# Mutating a nanobody against Rv0028

The target is the uncharacterized Mycobacterium tuberculosis protein Rv0028: TDANPAFDTVHPSGHILVRSCRGGYMHSVSLSEAAMETDAETLAEAILLTADVSCLKALLEVRNEIVAAGHTPSAQVPTTDDLNVAIEKLLAHQLRRRNR

The starting nanobody, numbered sequentially along its chain: QVQLVESGGGLVQAGGSLRLSCAASGFISEILAMAWYRQAPGKQRELVAAITSNGKTIYADFVKGRFTISRGNAKNTVYLQMNSLSVEDTAVYYCATMLLLRPGSGGDYWGQGTQVTVSS

A model of the two together, with the target as the first chain:
């Protein structure tokens, strides 16, 4: 069991996992061997989309903490709508095989 | 702990239909999306369809309008209506959830899967 919350996101392919820490800082990126068979541009897009969702999960937790403390989050803090848009983009993304 | 229970798989002839069901239970934070994936022997697991908490649906290109994902009355239930099935749809189908907070070490939650076998 983790001592801290982990804000993990897995790309729809199952081959990319991004973990962020509380506060939105990236902890790690994990790639399977199959991810290395993916076109480089497509892989980069997949990592970025997965990381965006991972980071936004962590930042939305910060937003929730601000509200729970009785304060109004600034406009700079991401919203549920921002996260939903990122999720839609991630879930629609597909990996393409390299050099066919 | 989150538990996913899939049902509705089975053997069906080509051209037939099946309806898959999945219910999530246990300690559940906000569910951001629910999805169906599939994996055929020797192939990589692939997304079939997903539905977000705000009702947006996403389908893989190979679905070609044959499958429909929908949510049940409870927010933690999802269905996959599968029509015009072909032999190429034979696979284990997995339900998955995306949660805002994930207890434990990470990764998506997956069910044990339900076998769909399409005969010619």
């Amino acid at each position: 069991t983790d001592a801290n919350p982990a804000f993990d996101t897995v790309h729809p392919s199952g081959h990319i996992l991004v973990r962020s820490c509380r506060g939105g800082y990236m902890h790690s990126v994990s790639l399977s061997e199959a991810a290395m068979e993916t076109d480089a541009e497509t892989l980069a897009e997949a990592i970025l989309l997965t990381a965006d969702v991972s980071c936004l999960k962590a930042l939305l937790e910060v937003r929730n903490e601000i509200v729970a403390a009785g304060h109004t989050p600034s406009a700079q803090v991401p919203t549920t709508d921002d996260l939903n848009v990122a999720i839609e983009k991630l879930l629609a993304h597909q990996l393409r095989r390299r050099n066919r | 702990q989150v538990q996913l229970v899939e049902s509705g798989g089975g053997l069906v002839q080509a051209g037939g239909s099946l309806r898959l069901s999945c219910a999530a239970s246990g300690f559940i934070s906000e569910i951001l999306a629910m999805a169906w994936y599939r994996q055929a022997p020797g192939k990589q697991r692939e997304l079939v369809a997903a539905i977000t908490s705000n009702g947006k649906t996403i389908y893989a290109d190979f679905v070609k309008g044959r499958f429909t994902i929908s949510r049940g009355n409870a927010k933690n239930t999802v269905y996959l209506q599968m029509n015009s099935l072909s032999v190429e749809d034979t696979a284990v189908y997995y339900c998955a959830t995306m949660l805002l907070l994930r207890p434990g070490s990470g990764g998506d939650y997956w069910g044990q899967g339900t076998q769909v076998t399409v005969s010619s």

All structures and binding changes here come from computed predictions, not measurements.

1. S53Y, in CDR2, may render the binder less potent than the starting parent, by prediction. The serine only grazes target N84, and with tyrosine no reliable pose emerges. The ring may be too bulky here, but there are no contacts to confirm that.

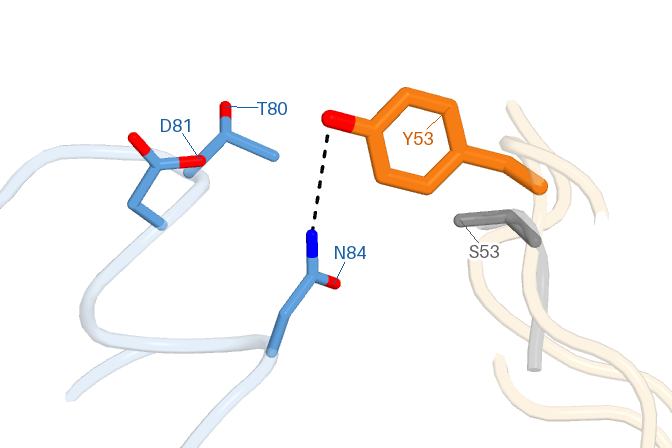
S53Y near target T80, D81 and N84, with the old side chain gray, the new one orange and target residues blue. In every panel, a dashed line is a polar contact in that particular model; the discussion ignores those that don't recur across predictions.

2. Introduce S29K in CDR1 and what you get is an improvement in predicted binding. Neither serine nor lysine holds a steady contact with the target, so contacts do not explain the gain, though attraction to nearby target E61 is plausible. This mutant becomes the parent.

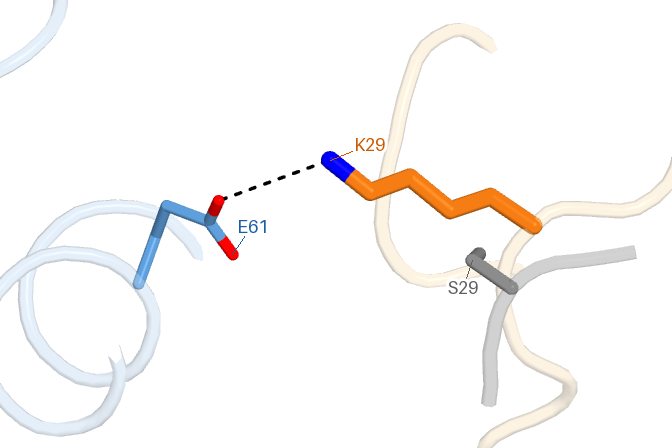
S29K with target E61.

3. Against the parent, N54H/K56N in CDR2 likely loses on modelled binding. Where N54 brushes target D81 and N84, histidine rests against T80 and hydrogen-bonds to N84. However, asparagine at binder position 56 gives up lysine's packing and salt bridge with target E88. Losing that charge pair may outweigh the new bonds here and elsewhere.

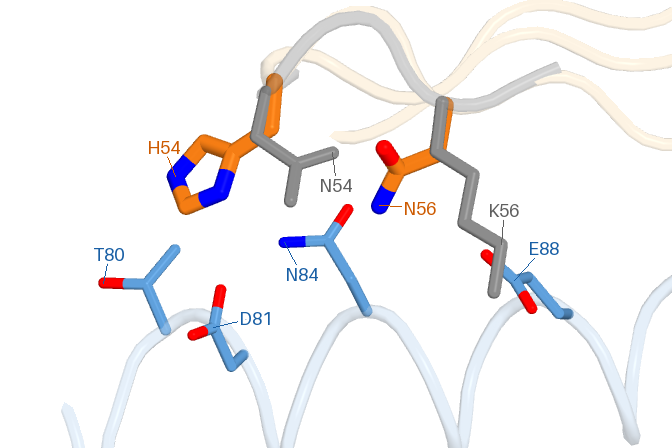
N54H/K56N with target T80, D81, N84 and E88.

4. L32R/L99Q/L100Q is predicted to render the binder far less potent than the parent. In the parent, L32 of CDR1 lies against target K57, L83 and I87, while in CDR3 the L99 backbone and L100 side chain both engage K57. The mutant cannot be placed with confidence. Polar replacements probably spoil the hydrophobic packing, and arginine may repel K57, but no single mutation can be blamed.

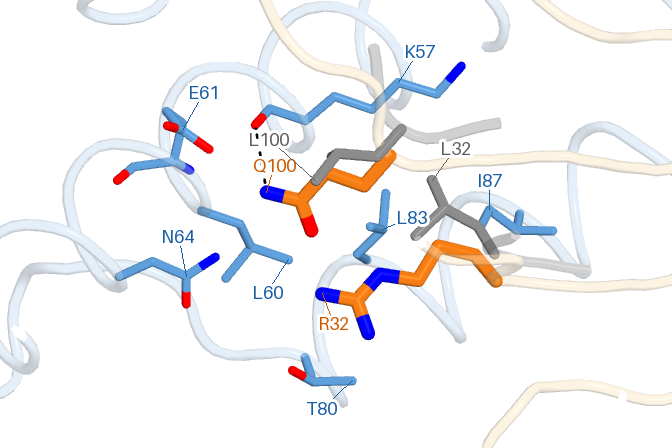
L32R and L100Q amid target residues including K57, L60, L83 and I87.

5. Introduce P103R/G106A in CDR3 and predicted binding declines. Unlike proline, R103 makes a backbone hydrogen bond with target A6, while A106 loses glycine's faint touch on target V10. The pose shifts, bringing framework Q44 and L47 onto target H15 and P12. Binder L32 and L99 let go of target K57, and binder L101 leaves target F7, which may be the greater cost.

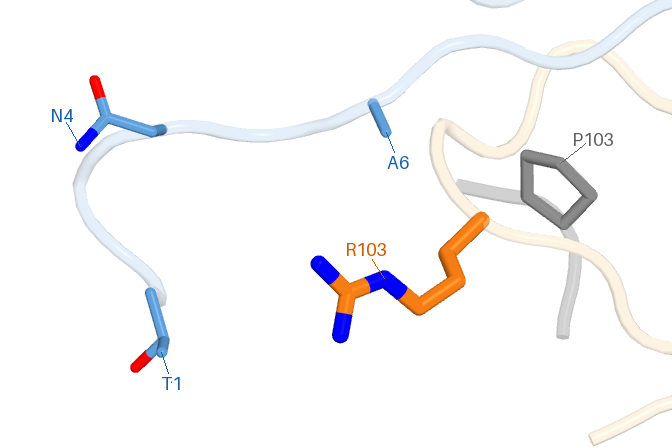
P103R with target T1, N4 and A6, the old binder laid onto the new pose.

6. Against the parent, T52I/P103G/G106A likely wins on computed binding. In CDR2, T52 only skims target N84 and E88, whereas the more hydrophobic isoleucine packs against both and against I87. The pose shifts, and CDR3 pairs backbone to backbone with the target's N-terminal stretch: binder G103 with D2, and binder A106 with A6 and D8. A106 also nestles against target F7 and K57, and binder D108 gains a salt bridge to K57 and contacts with T9 and V10. Binder L32, M98 and L99 each lose a contact. G106A also appears in the previous, losing mutant, so its value may depend on its partners. All three mutations carry forward.

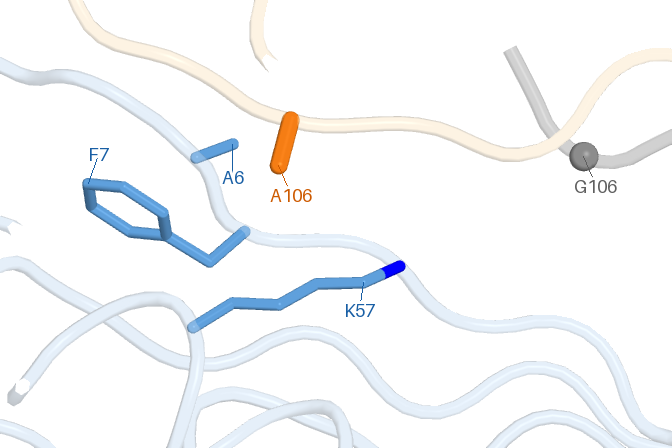
G106A with target A6, F7 and K57, the old binder laid onto the new pose.

7. G104M/G107N in CDR3 may leave the binder less potent than the new parent, according to the prediction. Both glycines touch the target only lightly. M104 adds little, while N107 hydrogen-bonds to target D8, T9 and K57. Yet the pose moves, breaking the bonds from binder G103 and A106 to target D2 and A6, along with a salt bridge that the parent's K29 now makes with target E61. The loop may need glycine's flexibility to keep its backbone pairing.

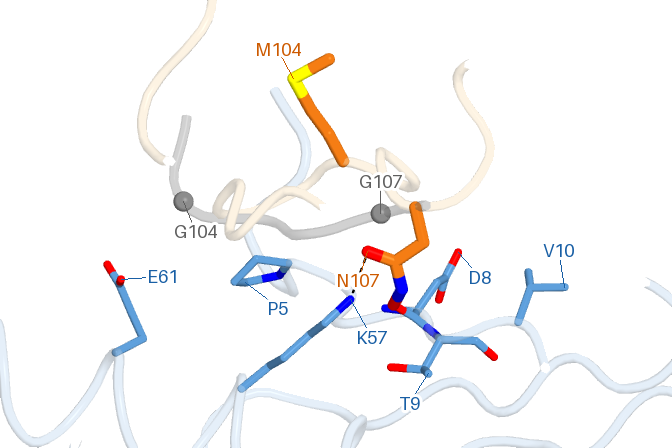
G104M/G107N with target residues including P5, D8, T9 and K57.

8. Introduce G103H in CDR3 and the result is a drop in expected binding. Glycine's backbone bond to target D2 fades to a glancing contact. In the shifted pose, binder A106 also loses its hold on target A6, F7 and D8, although binder L32, M98 and L99 regain contacts. This single mutation suggests that glycine permits a loop shape that histidine disfavors.

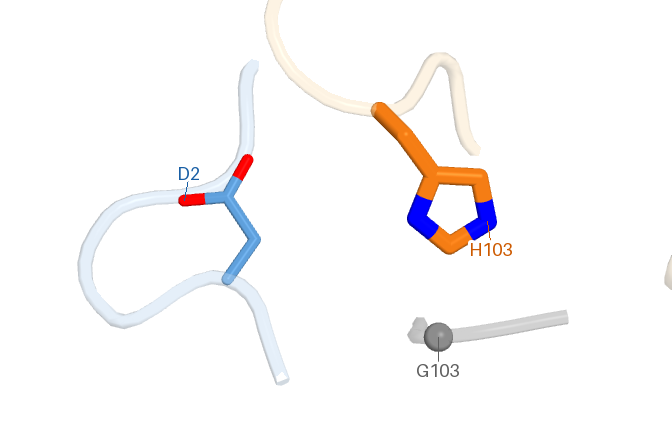
G103H with target D2, the old binder laid onto the new pose.

9. Against the parent, A33Y in CDR1 likely loses heavily on predicted binding. Alanine scarcely reaches target I87 and L91, and tyrosine presses on both. The binder is displaced, however: its Q44 gains contacts, but its L32 leaves target K57 and L83, and its K29 parts from target E61. The ring probably needs more room than the parent's pose allows.

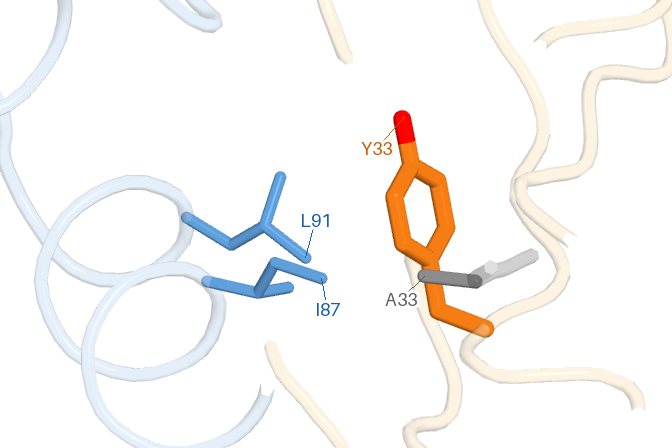
A33Y with target I87 and L91.

10. E30D/L99A may render the binder more potent than the parent, as modelled. In CDR1, D30 just reaches target N64, where glutamate has no lasting contact. Position 99 in CDR3 has none before or after, and binder D108 loses its packing against target T9. The contacts offer no clear reason for the gain. Both mutations join the parent.

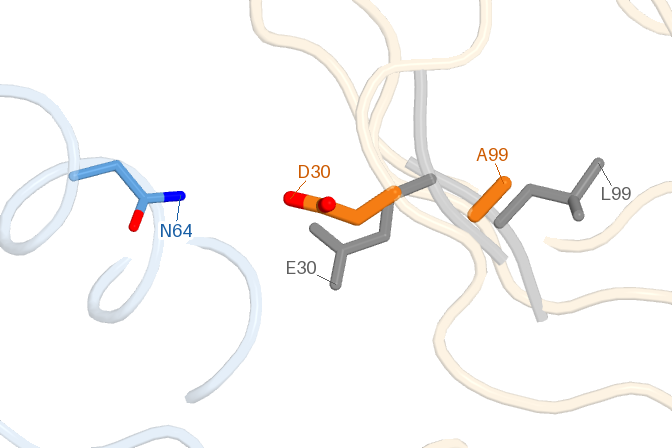
E30D/L99A with target N64.

11. Introduce I58L/S105I and what you get is weaker predicted binding. In CDR2, leucine keeps isoleucine's contact with target E88 but misses L91. In CDR3, S105 hydrogen-bonds to target D2 and the A6 backbone and sits against P5, whereas isoleucine, lacking a hydroxyl, only brushes D2 and A6. Either loss could matter, and new framework contacts do not appear to compensate.

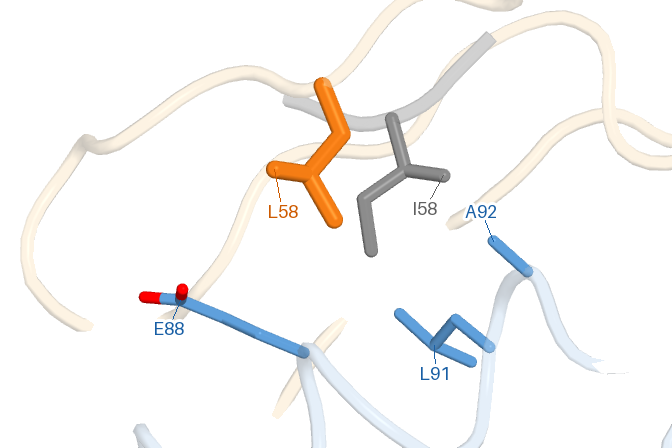
I58L with target E88, L91 and A92.

12. Against the parent, N54S in CDR2 likely ties on computed binding. The shorter serine largely withdraws from target N84, while binder M98 and D108 gain packing against target V53 and V10. Asparagine's contact seems either minor or offset, and the parent stays.

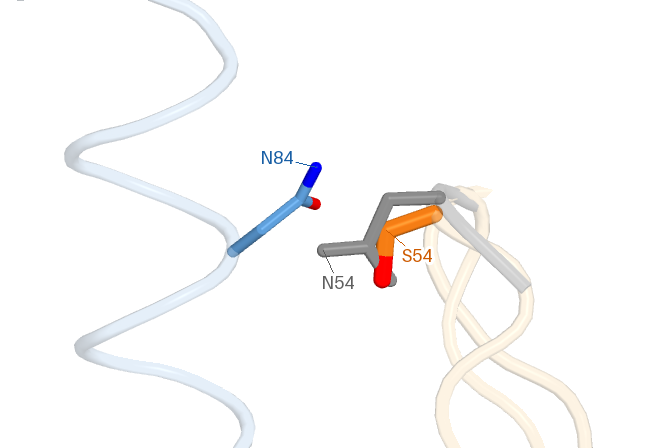
N54S with target N84.

13. I58N/L100W is expected to leave the binder about as potent as the parent. In CDR3, tryptophan lies against target F7, K57 and L60, where leucine makes only marginal contacts. In CDR2, asparagine surrenders isoleucine's packing against target E88 and L91. Framework contacts appear, but binder K29 loses target E61, and binder S53 and N54 lose their hold on target N84. Gains and losses may cancel, and neither mutation is kept.

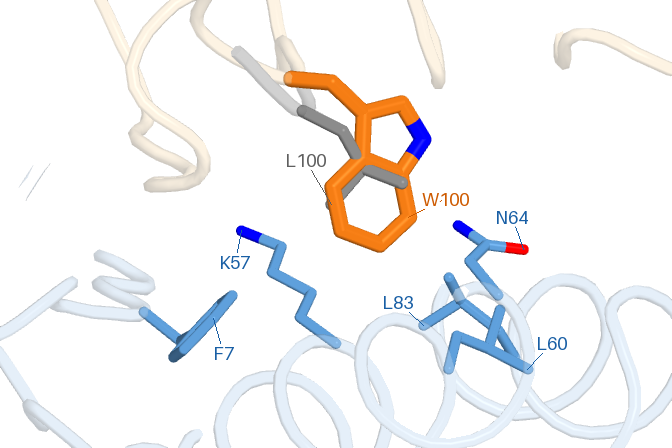
L100W with target residues including F7, K57 and L60.

14. Introduce D30E/L100N/D108L and you get no real shift in predicted binding. Binder positions 30 and 100 have little contact either way. In CDR3, D108 bonds to target K57 and the V10 backbone, while leucine instead packs against P12 and L91. The pose moves, with binder L32 trading target K57 and L83 for I87, and binder K29 losing its salt bridge. New hydrophobic contact may balance the lost bonds, and the parent stays.

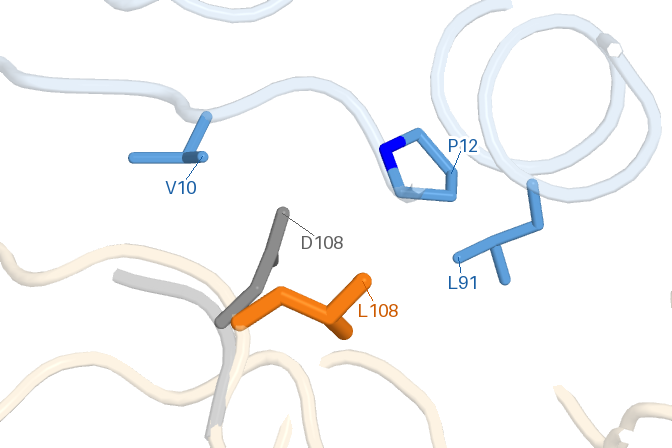
D108L with target V10, P12 and L91, the old binder laid onto the new pose.

The best design is mutant 10, which carries S29K/E30D/T52I/L99A/P103G/G106A. It has a confidently modelled interface and is predicted to bind far better than the starting nanobody.

Its sequence: QVQLVESGGGLVQAGGSLRLSCAASGFIKDILAMAWYRQAPGKQRELVAAIISNGKTIYADFVKGRFTISRGNAKNTVYLQMNSLSVEDTAVYYCATMALLRGGSAGDYWGQGTQVTVSS

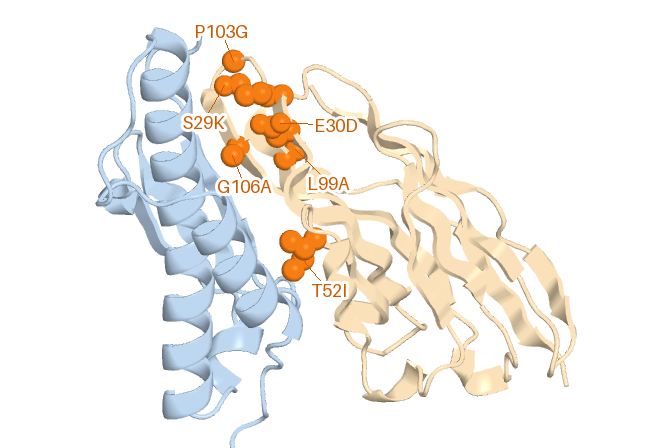
The final complex, with the target pale blue, the binder pale orange and side chains that differ from the start as orange spheres.

On the target's helices, the predictions favor hydrophobic side chains at binder L32, L47, I52, I58 and M98, which together cover target L83, I87 and L91. Complementary charges accompany them: binder K29, K56 and D108 pair with target E61, E88 and K57, although a mutant with leucine at 108 ties. D30 and A99 are favored as a pair, for unclear reasons.

Along the target's N-terminal stretch, the predictions favor small CDR3 residues, with G103 and A106 offering backbone hydrogen bonds and S105 a hydroxyl. They disfavor tyrosine at binder positions 33 and 53, larger replacements for the CDR3 glycines, and making positions 32, 99 and 100 polar together. Extra contacts at a mutated residue are worth little if the rest of the interface loosens to make room for them.